# Side-chain changes in a nanobody directed at an ABM domain-containing protein

The starting design is a 118-residue nanobody modelled against a largely helical face of its target, an ABM domain-containing protein.

Target sequence: MVIEYIRYQVELSGREAFLAAYTQAAAQLDASPYCLTYQLSECLEEAGQFILRIEWTSAGEHLDGFRKSDLFPAFFAHVKGFFTSIQEMRHYQFIPLHGKKEPAA

Starting nanobody sequence: QVQLVESGGGLVQAGGSLRLSCAASGSIRSIYIYGWYRQAPGKQRDFLAVIIDNGIPFYADSVKGRFTISRDNAKNTAYLQMNSLKVEDTAVYYCAALVKGPAWRIYWGQGTQVTVSS

Here is the predicted structure of the unmutated complex.
Amino acid sequence: MVIEYIRYQVELSGREAFLAAYTQAAAQLDASPYCLTYQLSECLEEAGQFILRIEWTSAGEHLDGFRKSDLFPAFFAHVKGFFTSIQEMRHYQFIPLHGKKEPAA
Amino acid sequence: QVQLVESGGGLVQAGGSLRLSCAASGSIRSIYIYGWYRQAPGKQRDFLAVIIDNGIPFYADSVKGRFTISRDNAKNTAYLQMNSLKVEDTAVYYCAALVKGPAWRIYWGQGTQVTVSS
């Protein structure tokens, strides 16, 4: 399993368009058997800064399974105008140290 | 660091063609995405085209069918072939690149002027 992190800086005037674009692009991530999870978060300290976290089954299945499939062009078509908003993109090996607790009701 | 230099701009008659080049130099492992943008005086910078490392291009609707983006990975260079130019294509044209590295970074060129006369 590999984790992809993409950090964006989006001008506030483009914030709604960015969120709409990624909402639509999420359908292609949902359709991929190689995408396990995805999460988009906005920075509380700096409005317009976002981080997208994607868990892929492996680096090979990301690169050969998703990026070479018909899903990738459909995904990228939604977000092609925001690639210059990328400030950093990195790939991490998952270390099996994780936990989840339910929020208090 | 990476530097992008655009070239191939100039004065052209409406209906004519130009080919822009964007040459990347510096500490480059590889370039993931090139993009072309333009900015006319008093306007915001407009997206024109991008090309990813597998050669798949994407275009703004306003230039689809007239402009073609391409890349030569061996030369770290991207190109924008502009055909059927109109006066409204007059702008400064900018190249951008997402460069692979320990941290992936966006770099911008300084721009090249394109002027289309009627």
């Amino acid at each position: 399993m590999v984790i992809e992190y993409i950090r964006y800086q989006v001008e506030l005037s483009g914030r709604e368009a960015f969120l709409a674009a990624y909402t639509q692009a999420a359908a292609q991530l949902d359709a991929s058997p190689y995408c396990l999870t995805y999460q988009l978060s906005e920075c509380l300290e700096e409005a317009g800064q976002f981080i997208l976290r994607i868990e892929w089954t492996s680096a090979g299945e990301h690169l050969d399974g998703f990026r070479k499939s018909d899903l990738f062009p459909a995904f990228f078509a939604h977000v092609k105008g925001f690639f210059t908003s990328i400030q950093e993109m990195r790939h991490y090996q998952f270390i099996p140290l994780h936990g989840k607790k339910e929020p208090a009701a | 660091q990476v530097q992008l230099v655009e070239s191939g701009g100039g004065l052209v008659q409406a209906g004519g063609s130009l080919r822009l080049s964007c040459a990347a130099s510096g500490s480059i492992r590889s370039i993931y995405i090139y993009g072309w943008y333009r900015q006319a005086p008093g306007k915001q910078r407009d997206f024109l085209a991008v090309i990813i490392d597998n050669g798949i291009p994407f275009y703004a609707d306003s230039v689809k069918g007239r402009f073609t983006i391409s890349r030569d990975n061996a030369k770290n260079t991207a190109y924008l072939q502009m055909n059927s130019l109109k006066v409204e294509d007059t702008a400064v044209y900018y190249c951008a690149a997402l460069v692979k590295g320990p941290a992936w970074r966006i770099y911008w060129g300084q721009g090249t002027q394109v002027t289309v006369s009627s």

All structures and binding outcomes here are computational predictions, not laboratory measurements. Residues are numbered sequentially along each chain, without an antibody numbering scheme.

The binder's CDR2 residues V50, I52, I56 and F58 cover a mostly nonpolar patch formed by target F72, P73, F76, A77, K80 and F83. In CDR1, I33 meets target F76 and F83, while Y32 hydrogen-bonds to target R67. The CDR3 residues L98, W104 and I106 together reach target F83, T84 and M89, and framework residues Y37, F47 and W108 add contacts around target K80, F83 and T84. Each new design is built on and compared with the best so far, called the reference.

## D53H+F58T

D53H+F58T is predicted to disfavor complex formation. In the reference, binder F58 lies across target P73, F76, A77 and K80, whereas D53, also in CDR2, has no consistent partner. The new design cannot be placed reliably. Losing the broad aromatic ring is a plausible cause, but this comparison does not separate the two changes, and neither is kept.

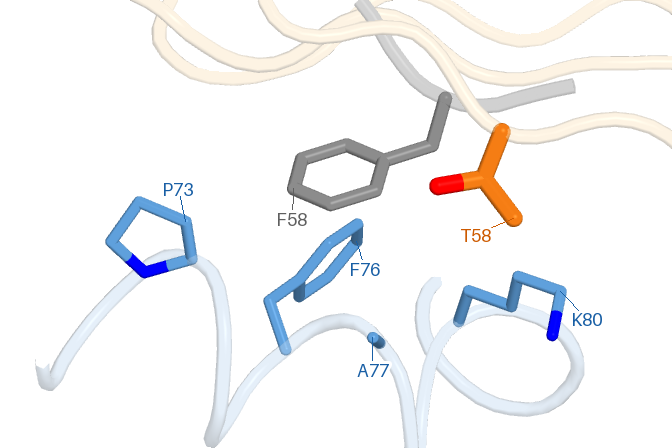
F58T beside target P73, F76, A77 and K80, with the old side chain in gray, the new one in orange and target residues in blue. Throughout, dashed lines are the polar contacts of just the one model drawn; the text counts only contacts that most of the models share.

## D53S

In the modelled complex, D53S is an affinity-neutral change. Like aspartate, serine makes no persistent target contact. Binder Y37 gains a hydrogen bond to the backbone of target G81 without evident benefit, so the reference stands.

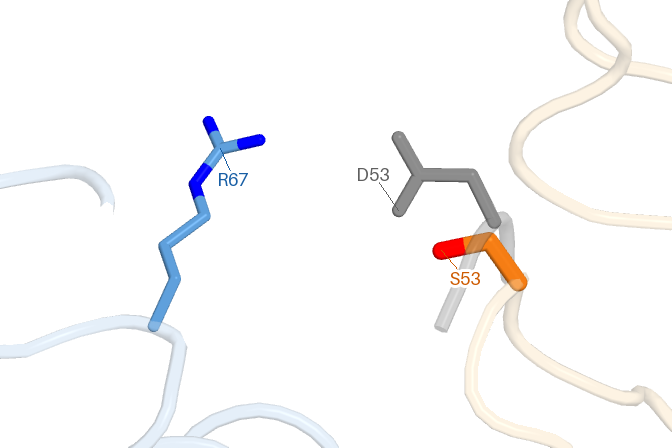
D53S shown with target R67.

## D53E

D53E appears to have little effect on predicted binding. Glutamate extends the negative charge by one methylene group but still finds no lasting partner, suggesting that this position contributes little in the current arrangement. Aspartate is retained.

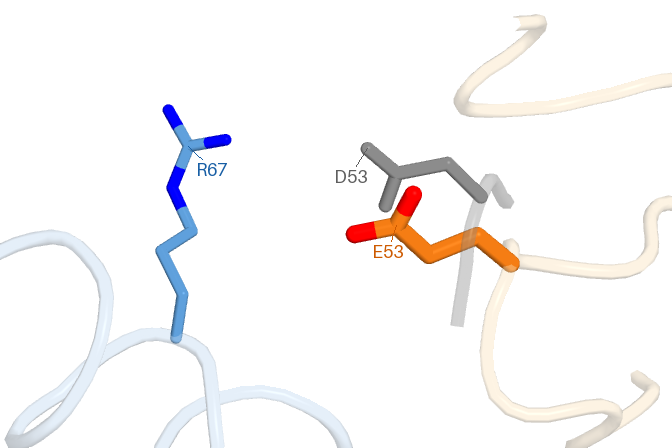
D53E shown with target R67.

## Y32M

Predicted binding after Y32M is improved. The CDR1 tyrosine rests against target R67 and hydrogen-bonds to it, whereas methionine only grazes that residue. These contacts do not explain the gain, although they suggest that the hydrogen bond is dispensable. The Y32M design becomes the reference.

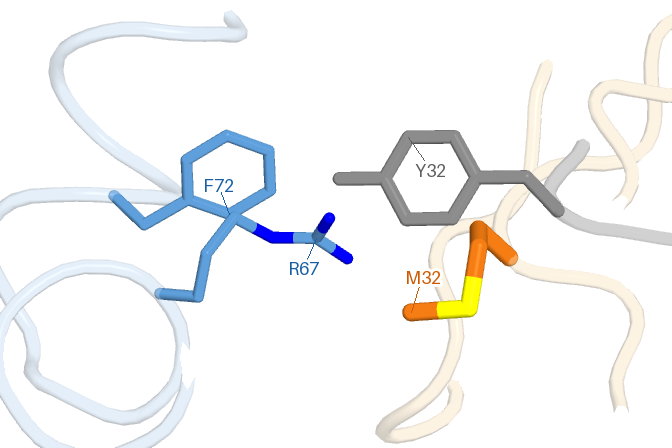
Y32M with target R67 and F72.

## F58L+W104E

The F58L+W104E design is expected to bind much more weakly. In the reference, binder F58 covers the helical patch around target F76, and W104 in CDR3 contacts target L63 and M89. No dependable binding geometry emerges for the variant. Shrinking one hydrophobic side chain while putting a charge beside nonpolar residues may weaken both regions at once. Both changes are dropped.

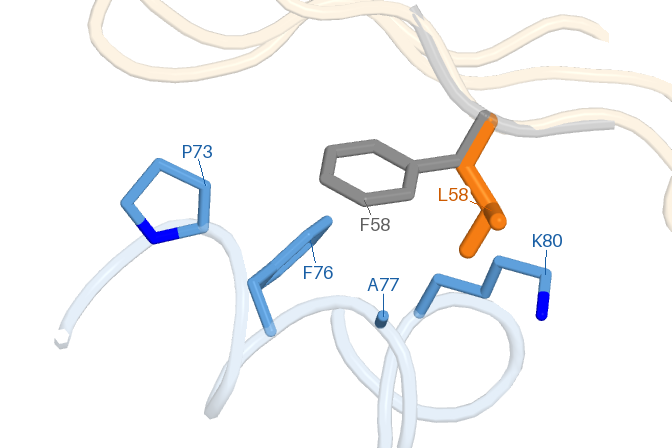
F58L, with the variant superimposed on the earlier design's pose, beside target P73, F76, A77 and K80.

## I106S

I106S likely leaves complex formation unaffected, according to the prediction. The CDR3 isoleucine contacts target F83 and T84; serine gives up F83 but stays against T84 and hydrogen-bonds to its backbone. Binder Y37 meanwhile loses the hydrogen bond it makes to target T84 in the reference. The gain and losses may roughly cancel, and isoleucine stays.

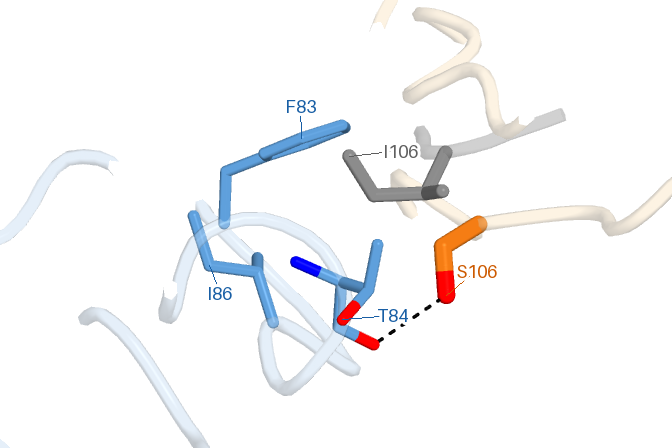
I106S with target F83, T84 and I86.

## I52Y+W104F

I52Y+W104F is computed to be strongly affinity-reducing. Beforehand, binder I52 sits against target F72 and F76, and binder W104 against target L63 and M89; afterwards, the nanobody's placement is uncertain. Tyrosine may be too bulky for the space beside the target's rings, though the smaller side chain at 104 could also contribute. The reference is unchanged.

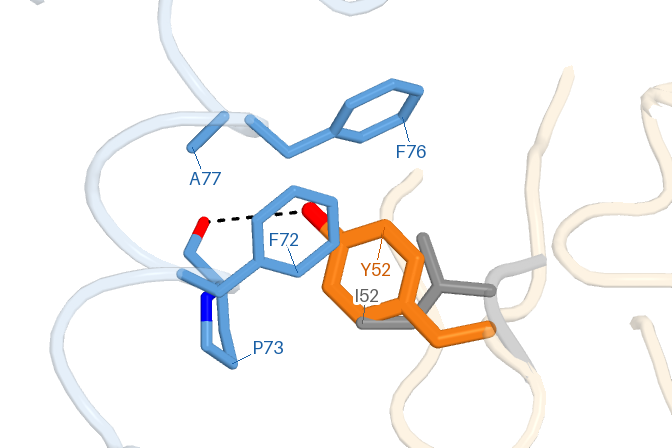
I52Y with target F72, P73, F76 and A77.

## F58L

F58L alone appears to impair modelled binding. Leucine keeps target F76, A77 and K80 but no longer reaches P73, and the hydrogen bond from binder Y37 to target T84 disappears. A flat ring probably spans this helical surface better than a branched chain, and F58 is retained. The larger loss with F58L+W104E implies that the glutamate does additional harm in that pair.

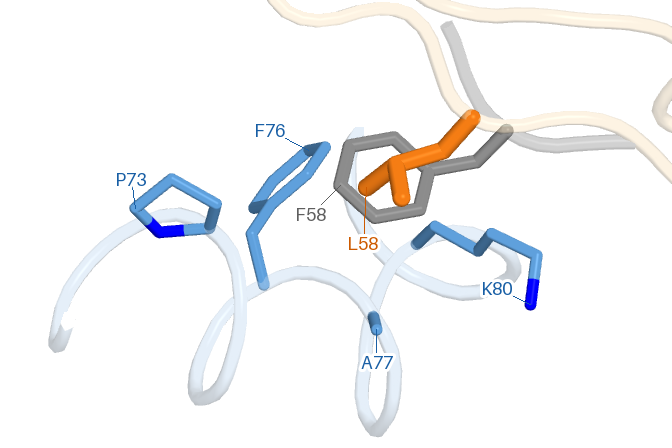
F58L with target P73, F76, A77 and K80.

## G35D+A96G

Predicted binding after G35D+A96G is sharply reduced. In the reference, binder G35 in CDR1 just brushes target F83, and A96 in CDR3 lightly meets target F83 and T84. The variant has no well-defined position on the target. Burying a carboxylate beside a phenyl ring would be costly, and glycine might loosen the base of CDR3, but neither effect is isolated. The pair is discarded.

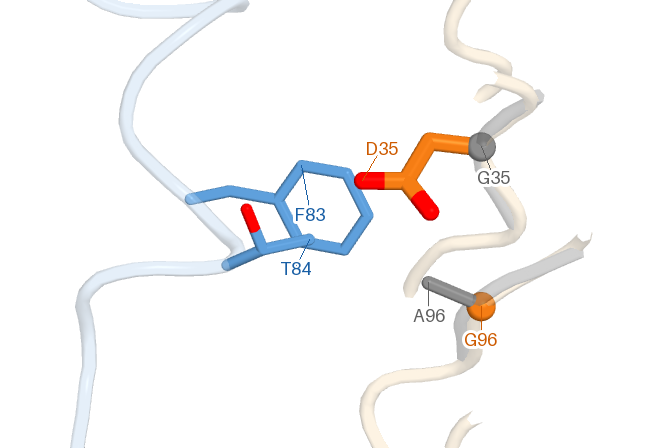
G35D+A96G, overlaid on the earlier design's pose, with target F83 and T84.

## I52V

The I52V design binds less well in the prediction. Valine, one carbon smaller, holds target F72 but loses F76, and a new contact between binder W104 and target H91 does not make up for it. Isoleucine seems to supply the reach needed to bridge both rings, and it remains in the reference.

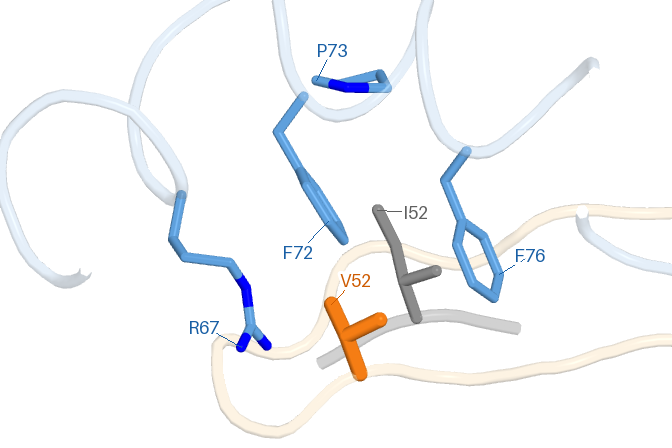
I52V with target R67, F72, P73 and F76.

## W104M

W104M is expected to leave complex formation about as favorable as before. Methionine preserves the contact with target M89 while releasing L63, which suggests that neither that leucine contact nor the large indole ring is essential. The change is not carried forward.

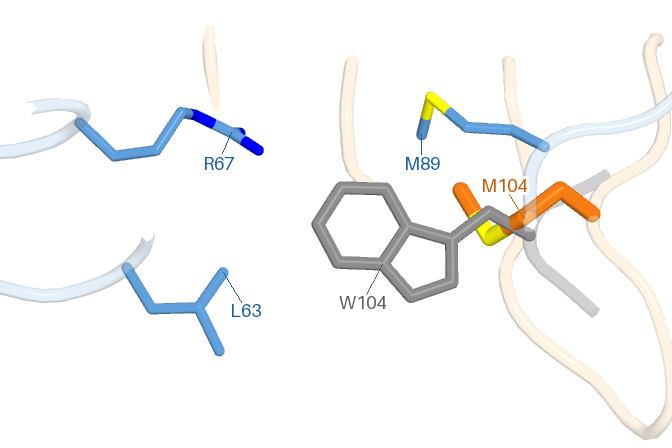
W104M with target L63, R67 and M89.

## A96M

For the modelled complex, A96M is a severely affinity-reducing change. Alanine lies only just within reach of target F83 and T84, yet lengthening it leaves no reliable bound arrangement. The likely reading is that there is too little room for methionine, so a light contact need not signal a cavity to fill. Alanine is kept.

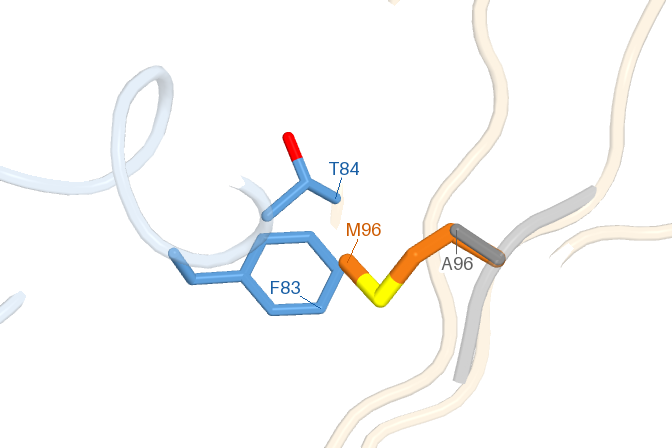
A96M, superimposed on the earlier design's pose, with target F83 and T84.

## V50F

V50F appears to impair predicted binding greatly. Binder V50 nestles among target F76, K80 and F83, and with phenylalanine there the complex cannot be modelled with confidence. Although the new residue is suitably hydrophobic, its ring probably crowds a space that valine already fills. The reference stands.

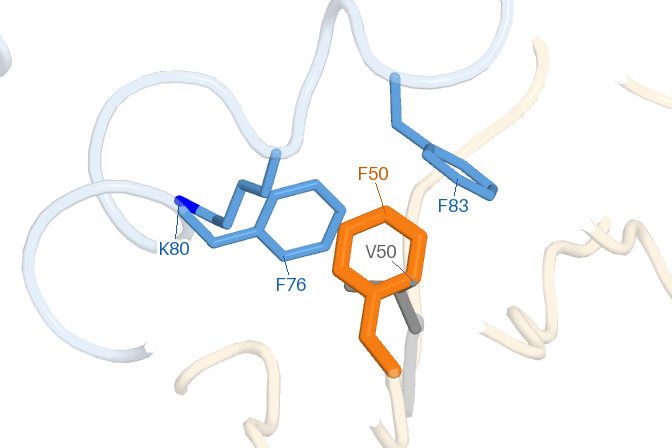
V50F with target F76, K80 and F83.

## G35F

Computed binding after G35F is far weaker. Glycine's marginal contact with target F83 gives way to an unresolved interface. Together with G35D+A96G, this suggests that the target's ring needs the clearance that glycine provides. G35 is retained.

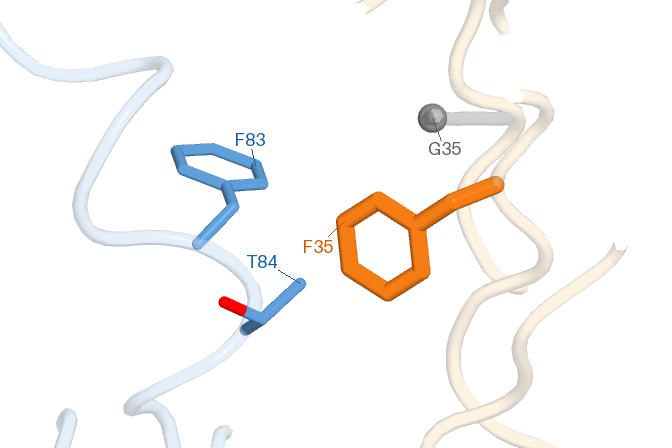
G35F with target F83 and T84.

## W104Y

W104Y is predicted to favor complex formation. Tyrosine keeps target M89 and loses L63, while binder M32 settles more closely against target R67. Methionine at 104 has the same direct partner without the benefit, so the gain may reflect the shape of the phenol ring or a small shift across the interface. This design, carrying Y32M+W104Y, becomes the reference.

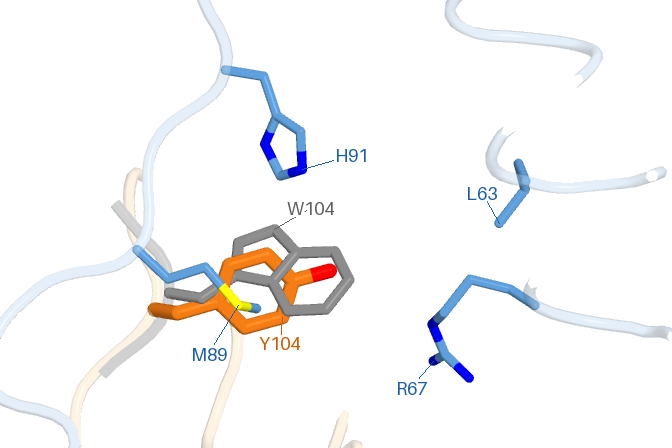
W104Y with target L63, R67, M89 and H91.

## I33P+I56Y

In the computed complex, I33P+I56Y is affinity-enhancing. Both positions keep their partners: target F76 and F83 for P33 in CDR1, and target P73 for Y56 in CDR2. Elsewhere, binder M32 gains target F76 and binder Y104 gains target H91. Binder Y37 loses its contact with target F83 and its hydrogen bond to T84, and binder F47 moves off target G81.

Proline may stiffen CDR1 in a useful shape, and tyrosine may offer a broader face to the target's proline, but neither can be credited alone. Both changes are carried forward.

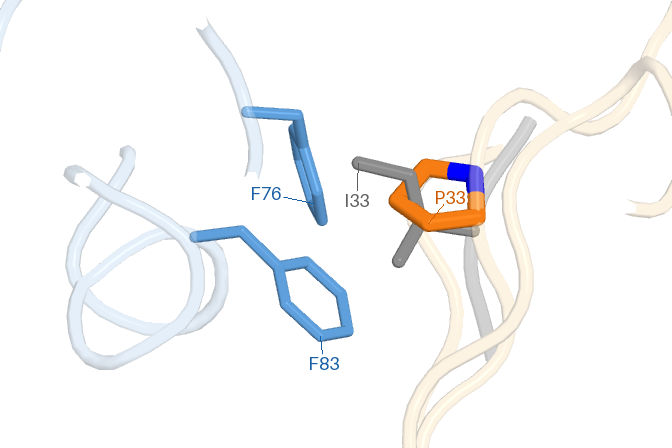
I33P with target F76 and F83.

## Y32M+I33P+I56Y+W104Y

The best design overall combines these four changes. It is predicted to bind far better than the starting nanobody, and its interface is modelled with confidence.

Final nanobody sequence: QVQLVESGGGLVQAGGSLRLSCAASGSIRSIMPYGWYRQAPGKQRDFLAVIIDNGYPFYADSVKGRFTISRDNAKNTAYLQMNSLKVEDTAVYYCAALVKGPAYRIYWGQGTQVTVSS

Binder M32 now lies against target R67, F72 and F76, while binder L98 meets target I86 and M89. Binder D53 forms a salt bridge with target R67, so its earlier tolerance of substitution may no longer hold.

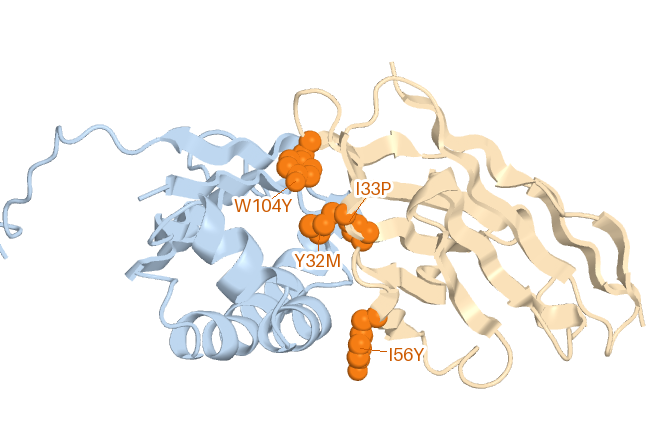
The final complex, with the target in pale blue, the binder in pale orange and side chains that differ from the start as orange spheres.

For this target, the predictions favor closely fitted nonpolar side chains over its helical surface from F72 to F83. In the binder's CDR2, that means a compact valine at 50, isoleucine's reach at 52 and an aromatic ring at 58. Methionine is preferred to tyrosine at binder position 32, and proline at 33 with tyrosine at 56 is favored as a pair. Beside target M89 and H91, tyrosine is the best residue tried at binder position 104, while position 106 accepts isoleucine or serine against target T84.

The predictions disfavor trimming binder positions 52 and 58 and, more strongly, adding bulk at 35, 50 or 96. Negative charge at 35 or 104 and tyrosine at 52 also look unfavorable, although each appears only alongside another change. The favored binder covers the target's exposed rings while staying small where they approach most closely.